# Reshaping a nanobody against a bacterial PIN domain protein

The starting design is a 121-residue nanobody that meets a bacterial PIN domain-containing protein with all three CDR loops.

Target sequence: MKILLDTHMLLWALTDDPKLPQKAREIIEQDENDIYYSMISLWEIELKHLLHPLQMMVNAEVVRRYCEEAGLRQLPIHEKHIFTLHTLVRPDHVKPHKDPFDRLLICQAKCENMLFLTHDGLLVDYNEPCVCVV

Starting nanobody: QVQLVESGGGLVQAGGSLRLSCAASGFDILFRSIHWYRQAPGKEREWVAAISGLGDSTHYADSVKGRFTISRDNAKNTVYLQMNSLKPEDTAVYYCNVQLLRRFRGGRDYWGQGTQVTVSS

The two are predicted to dock like this:
């Protein structure tokens, strides 16, 4: 199965952070799963590094190198991912969803038939089958 | 190639303090979670604390929360465990450990040789 990690899950998996949920560890460690990270996550990491370098002490190029060493597959951005944004809807009464990066990541997973692994419970409100909250 | 070396252990009286060091080589501590474990004679190895890579989060066992502080010095590639208000039950060999998911590390954990902490009553 193809698994796309959200940005926090990517960082937690690369470092084996205690915050990585047990369910996520099990999914990532299954040999039949192909684990992907997105160029969108690299963009988010670079912005966080530029804005808050004491909190994100490495840049996106360094994270990309660690992804390659770990054998993760990179998911590039295609225009169909961007065009799919207009299909994402949330019910009017739910909490606003914060993050443009997460919205594009959901669209990538949707287009590429991937499971999108996230810890953000707000993402269930998109009602997208690809969203797996752990 | 990956190596962890603990230091800073010793004999201290109850209520005292020690600072343990874990010097890492062969990898950058920014990209790894570093853990402290301890093992008292005749007991199983017990998790004590962790500091996450790429983030600032720290994690502690309930038995040490409020007394122990984990930190790091990235320039020295070293993690520290500041142990305050020490009790005789803190007596153990303290080990640092770097963990990666099994799939990423090729199936190997890395451990230091340990440093002895003895707290006298």

Numbering is sequential along each chain, with no antibody scheme applied. In CDR1, Leu30 and Phe31 cover a hydrophobic patch around the target's Val58, while Ser33 hydrogen-bonds to the target backbone at Thr15 and Asp16. CDR2 lies along the target's Leu11, Thr15 and Asp17 to Lys19, and CDR3 reaches the region around its Ile28 and Glu29.

Every structure here is computed, and every effect on binding reflects how a structure prediction model judged the interface, with nothing measured. Each step modifies the best design so far, called the reference. Replacements always refer to the nanobody.

## 1. Phe31Tyr

Phe31, in CDR1, rests against the target's Val58, Val62 and Tyr66. The predicted consequence of Phe31Tyr is a loss in complex formation, so the reference stands. The variant has no reliable placement from which to read contacts, but an added hydroxyl may be costly among hydrophobic neighbours.

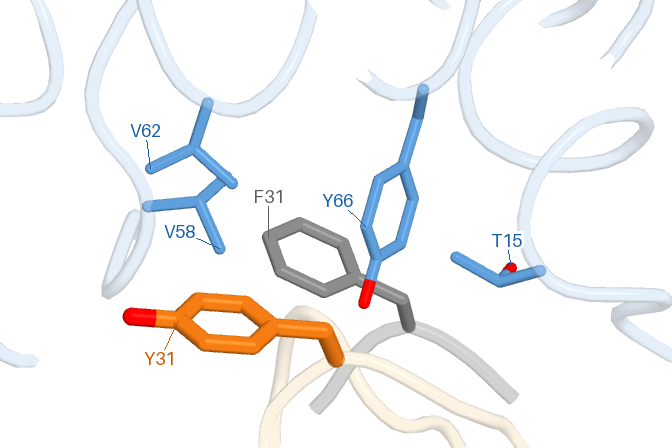
Phe31Tyr near the target's Val58, Val62 and Tyr66, with the old side chain gray, the new one orange and target residues blue. Dashes in these pictures mark polar contacts in a single prediction; the text goes by what most predictions agree on, which may be fewer bonds.

## 2. Phe31Trp

Phe31Trp puts a larger ring system on the same patch. Here the computed call is that binding is down, and Phe31 stays. Tryptophan keeps the target's Val58 and Tyr66 and trades Val62 for Leu14 and Val63, while the nanobody's Ser52 stops packing against Asp17. The extra bulk probably disturbs how the loops sit.

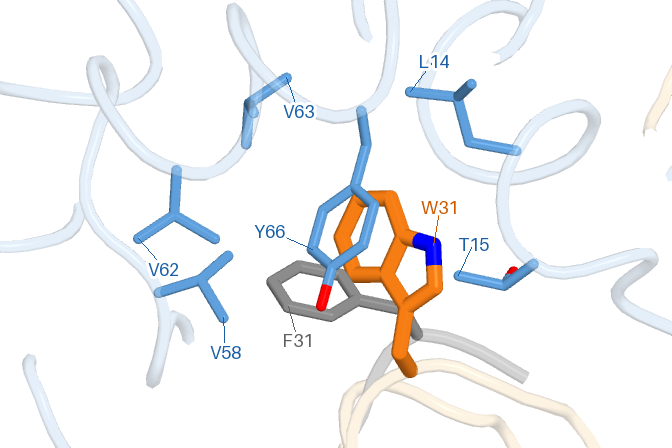
Phe31Trp among the target's Leu14, Val58, Val62, Val63 and Tyr66.

## 3. Leu100Asp

Leu100, in CDR3, only grazes the target's Leu14 and Asp16. The model suggests that Leu100Asp leaves affinity lower than before, and it is dropped. No dependable pose emerges, though a carboxylate near the target's Asp16 could be repelled.

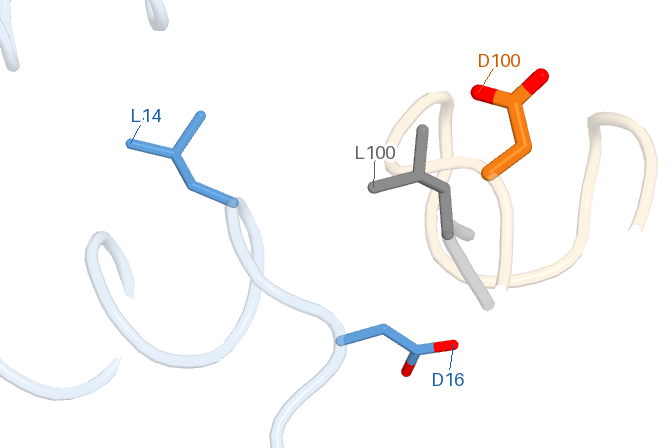
Leu100Asp by the target's Leu14 and Asp16, with the variant laid onto the earlier pose.

## 4. Ser52Gly

Ser52, in CDR2, hydrogen-bonds to and lies against the target's Asp17. Ser52Gly is expected to leave the complex essentially unchanged, so serine remains. Glycine hardly reaches Asp17; the nanobody's Ser33 also loses its bond to Asp16, and its Leu54 leaves Val58. These contacts apparently contribute little.

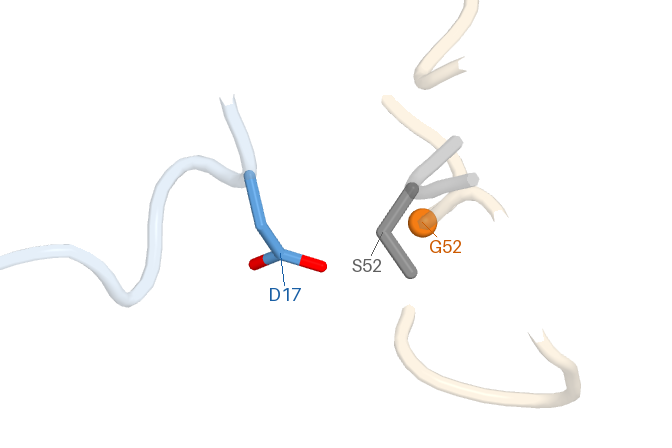
Ser52Gly beside the target's Asp17.

## 5. Phe104Arg

Phe104, in CDR3, sits against the target's Ala13, Ile28, Ala70 and Leu72. For Phe104Arg the prediction is a large gain, and this becomes the reference.

The pose shifts. Arg104 forms a salt bridge with the target's Asp34, lies along Asp31 and hydrogen-bonds to the backbone of Asp31 and Asn33, although the like-charged Arg73 is close. Elsewhere, the nanobody's Phe31 reaches Leu11, and its Arg32 and His35 bond to the backbone of Leu14 and Asp16 respectively. Some packing by the nanobody's Ser52, Leu54 and Leu101 is lost. A long, positive side chain suits this acidic stretch, and the reseating may share the credit.

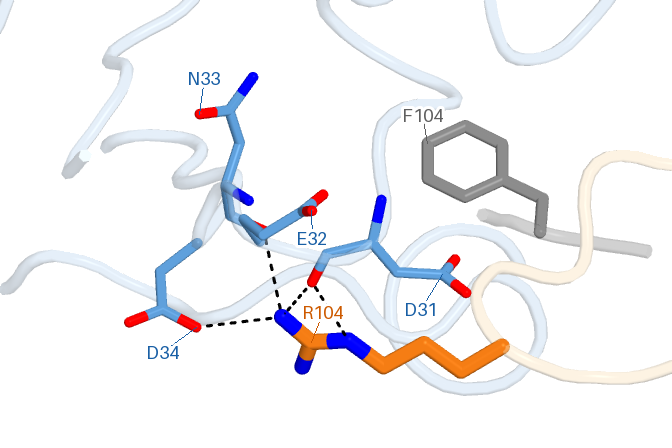
Phe104Arg beside the target's Asp31 to Asp34, with the old binder laid onto the new pose.

## 6. Arg32His + Ser33Thr

In CDR1, Arg32 bonds to the target's Leu14 backbone and leans on Tyr66, while Ser33 bonds to the backbone of Thr15 and Asp16. The model's call for Arg32His + Ser33Thr is that binding is flat, and neither is kept. His32 retains Tyr66 without the Leu14 bond, and Thr33 retains Thr15 without Asp16. The nanobody's Arg102 gains a salt bridge with the target's Glu69, so gains and losses may cancel.

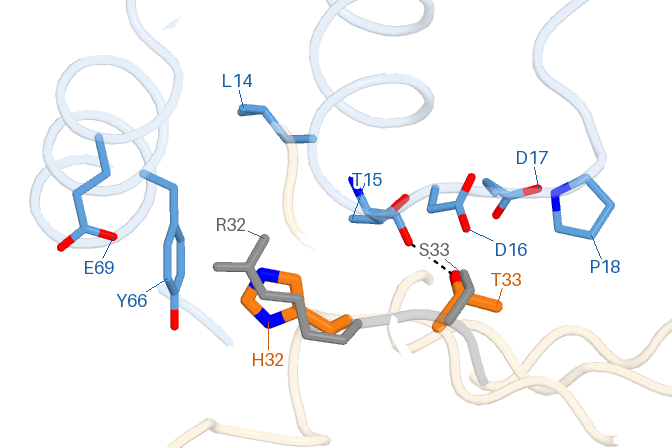
Arg32His + Ser33Thr near the target's Leu14 to Pro18, Tyr66 and Glu69.

## 7. Arg32His

Arg32His now comes alone, at the position touching the target's Leu14 and Tyr66. The model suggests higher affinity than before, making this the reference. His32 keeps both the backbone bond and the packing, so the contacts do not explain the gain; perhaps a less flexible side chain makes them more cheaply. By comparison, Thr33 seems to have offset this benefit in step 6.

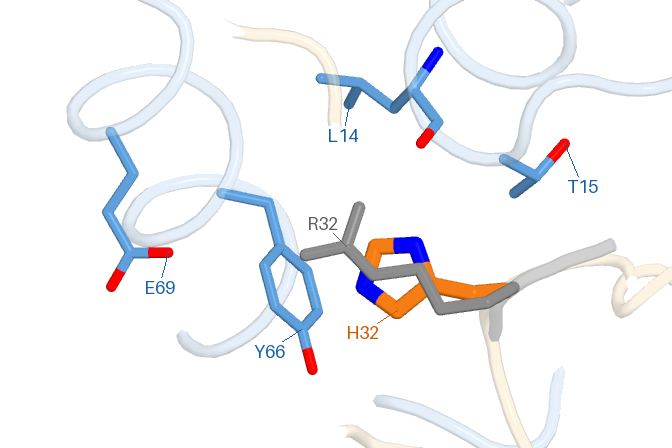
Arg32His with the target's Leu14, Thr15, Tyr66 and Glu69.

## 8. Phe31Met

Phe31 now nestles among the target's Leu11, Leu14, Thr15, Val58 and Tyr66. Phe31Met is expected to weaken the complex greatly, and it is discarded. Methionine holds only Val58 and Tyr66. The nanobody's Ser33 regains its bond to Asp16, but its His35 loses one there, and His35 and Ala50 both leave Pro18. Together with steps 1 and 2, this suggests a pocket that needs a flat, nonpolar ring of phenylalanine's size.

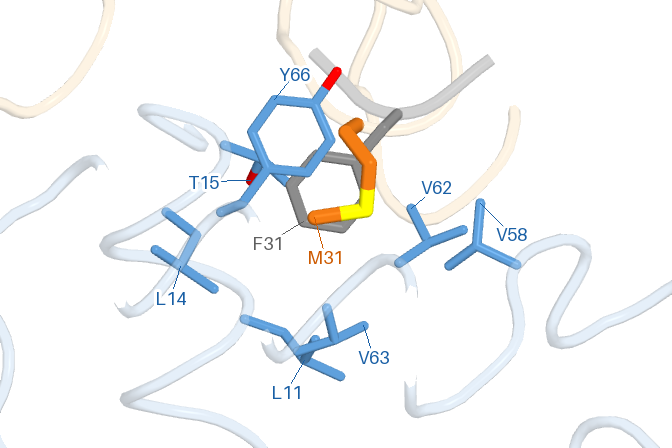
Phe31Met among the target's Leu11, Leu14, Thr15, Val58 and Tyr66.

## 9. Leu54Ile

The nanobody's Leu54, in CDR2, contacts the target's Leu11 and Thr15. Leu54Ile makes no real difference to predicted complex formation, so leucine stays. Isoleucine keeps Thr15 and exchanges Leu11 for Met56, plausibly an even trade of hydrophobic contact.

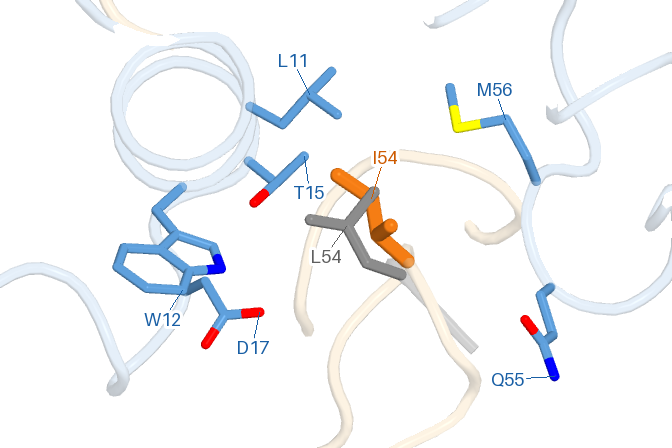
Leu54Ile near the target's Leu11, Thr15 and Met56.

## 10. Asp28Thr

Asp28, in CDR1, just brushes the target's Val58 and Tyr66. The computed call for Asp28Thr is level binding, and the reference is unchanged. Threonine only skims Tyr66, so in this pose the position seems to have little to gain or lose.

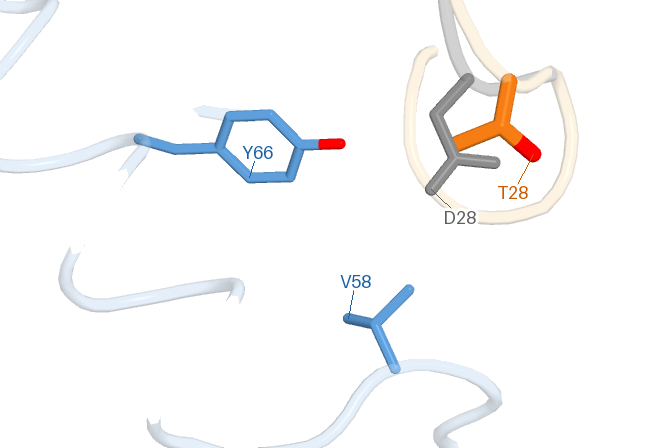
Asp28Thr near the target's Val58 and Tyr66.

## 11. Gly53Ala

Gly53, in CDR2, has no persistent contact with the target. The model suggests that Gly53Ala lowers affinity, so glycine is retained. Alanine makes no lasting contact either, leaving the loss unexplained at the interface. The loop may need a backbone geometry that glycine adopts more easily.

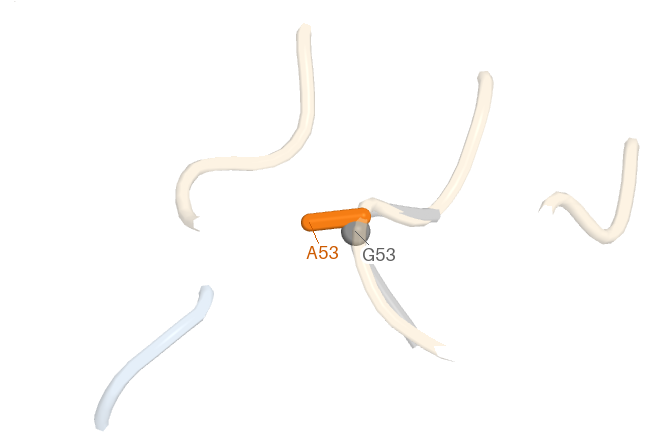
Gly53Ala, with no target residue close enough to be drawn.

## 12. Leu30Lys

Leu30, in CDR1, lies against the target's Met57. Leu30Lys is expected to weaken the complex sharply and is not carried forward. Lysine finds no stable partner on the target. A charged side chain is probably poor cover for methionine, and this small contact may also help seat the neighbouring Phe31.

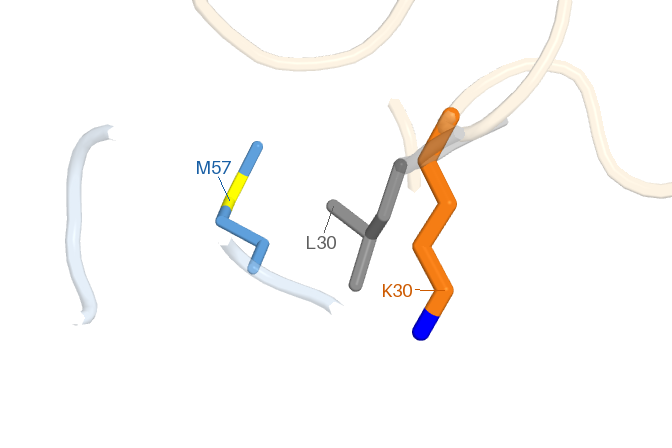
Leu30Lys beside the target's Met57.

## 13. His32Ile + Gln99Tyr

His32 bonds to the target's Leu14 backbone and contacts Tyr66, while Gln99, in CDR3, rests on the target's Asp16. The predicted consequence of His32Ile + Gln99Tyr is a gain, and both enter the reference.

Ile32 keeps Tyr66 but gives up the hydrogen bond. Tyr99 stays against Asp16 and adds a hydrogen bond to the target's Glu29, a span that suits a long ring tipped with a hydroxyl. The nanobody's Asp28 now engages Tyr66 through packing and a backbone bond, and its Leu101 contacts Glu29. Neither replacement appears alone, so the credit cannot be divided.

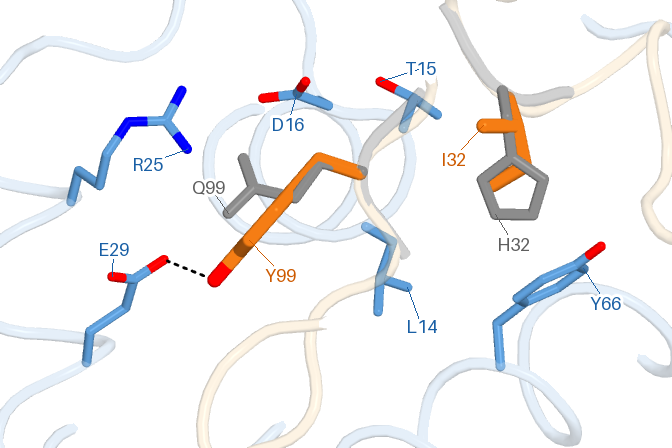
His32Ile + Gln99Tyr with the target's Leu14, Asp16, Glu29 and Tyr66.

## 14. Asp28Phe + Leu54Arg

The nanobody's Asp28 now forms a salt bridge with the target's Arg65 and bonds to and lies against Tyr66. Its Leu54 covers the target's Leu11, Thr15 and Met56. The model's call for Asp28Phe + Leu54Arg is that binding is down, and neither is kept.

Phe28 contacts Val62 and Tyr66 and keeps the backbone bond, but forfeits the salt bridge. Arg54 only grazes the target's Leu54, Gln55 and Met56. The nanobody's Gly55 loses its backbone bond with Gln55, its Phe31 leaves Met56, and its Leu101 leaves Glu29. The lost charge pair, the lost hydrophobic cover or both could be responsible.

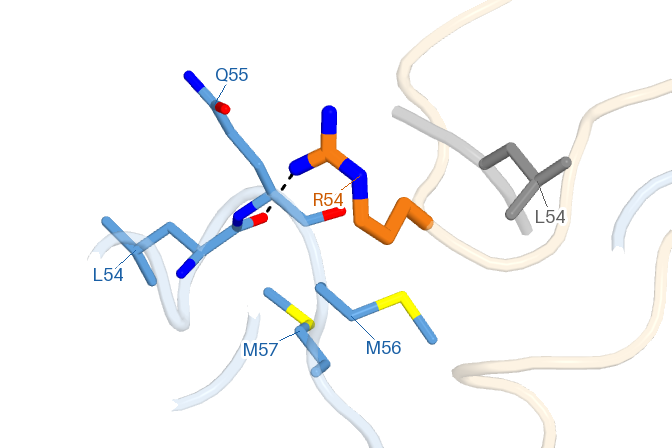
Leu54Arg near the target's Leu54 to Met57, with the old binder laid onto the new pose.

## 15. His59Ser

His59, in CDR2, lies across the target's Pro18 and Lys19. The model suggests that His59Ser leaves affinity lower, so histidine stays. Serine keeps Pro18 but loses Lys19, probably because it is too short, and a new contact between the nanobody's Trp47 and Pro18 does not compensate.

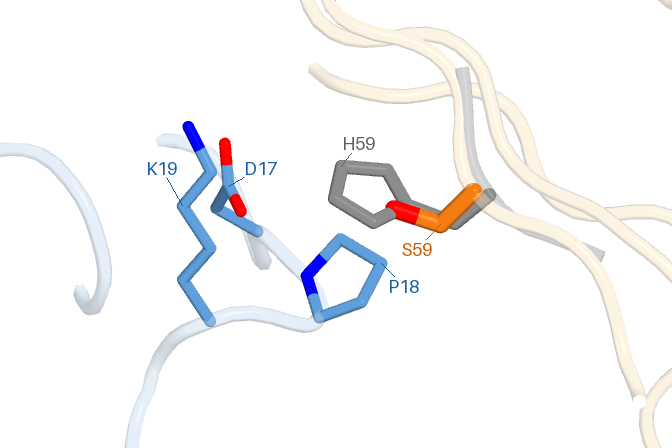
His59Ser beside the target's Asp17, Pro18 and Lys19.

## The resulting design

The best design is the reference from step 13, which differs from the start by Arg32Ile + Gln99Tyr + Phe104Arg. Its interface is modelled with confidence, and it is predicted to bind far better than the starting nanobody.

Final nanobody: QVQLVESGGGLVQAGGSLRLSCAASGFDILFISIHWYRQAPGKEREWVAAISGLGDSTHYADSVKGRFTISRDNAKNTVYLQMNSLKPEDTAVYYCNVYLLRRRRGGRDYWGQGTQVTVSS

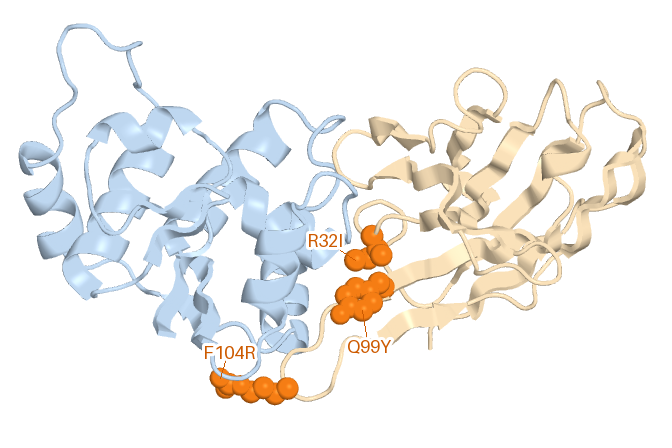
The final complex, with the target pale blue, the nanobody pale orange and side chains that differ from the start as orange spheres.

## What this target wants

The predictions favor a hydrophobic anchor in CDR1 paired with a positive charge in CDR3. The nanobody's Phe31 fills the pocket around the target's Leu11, Leu14, Val58 and Tyr66, with its Leu30 covering Met57. Its Arg104, the source of the one large gain, meets the target's acidic Asp31 to Asp34 stretch.

Around these, the model prefers Ile32 and Tyr99 as a pair, Ser33 against the target's Thr15 backbone, and His59 over its Pro18 and Lys19. The nanobody's position 54 accepts leucine or isoleucine, and position 52 tolerates glycine. Its Asp28 seemed dispensable earlier but pairs with the target's Arg65 in the final pose.

The predictions argue against tyrosine, tryptophan or methionine at the nanobody's position 31, lysine at 30, aspartate at 100, alanine at 53, serine at 59, and Phe28 combined with Arg54.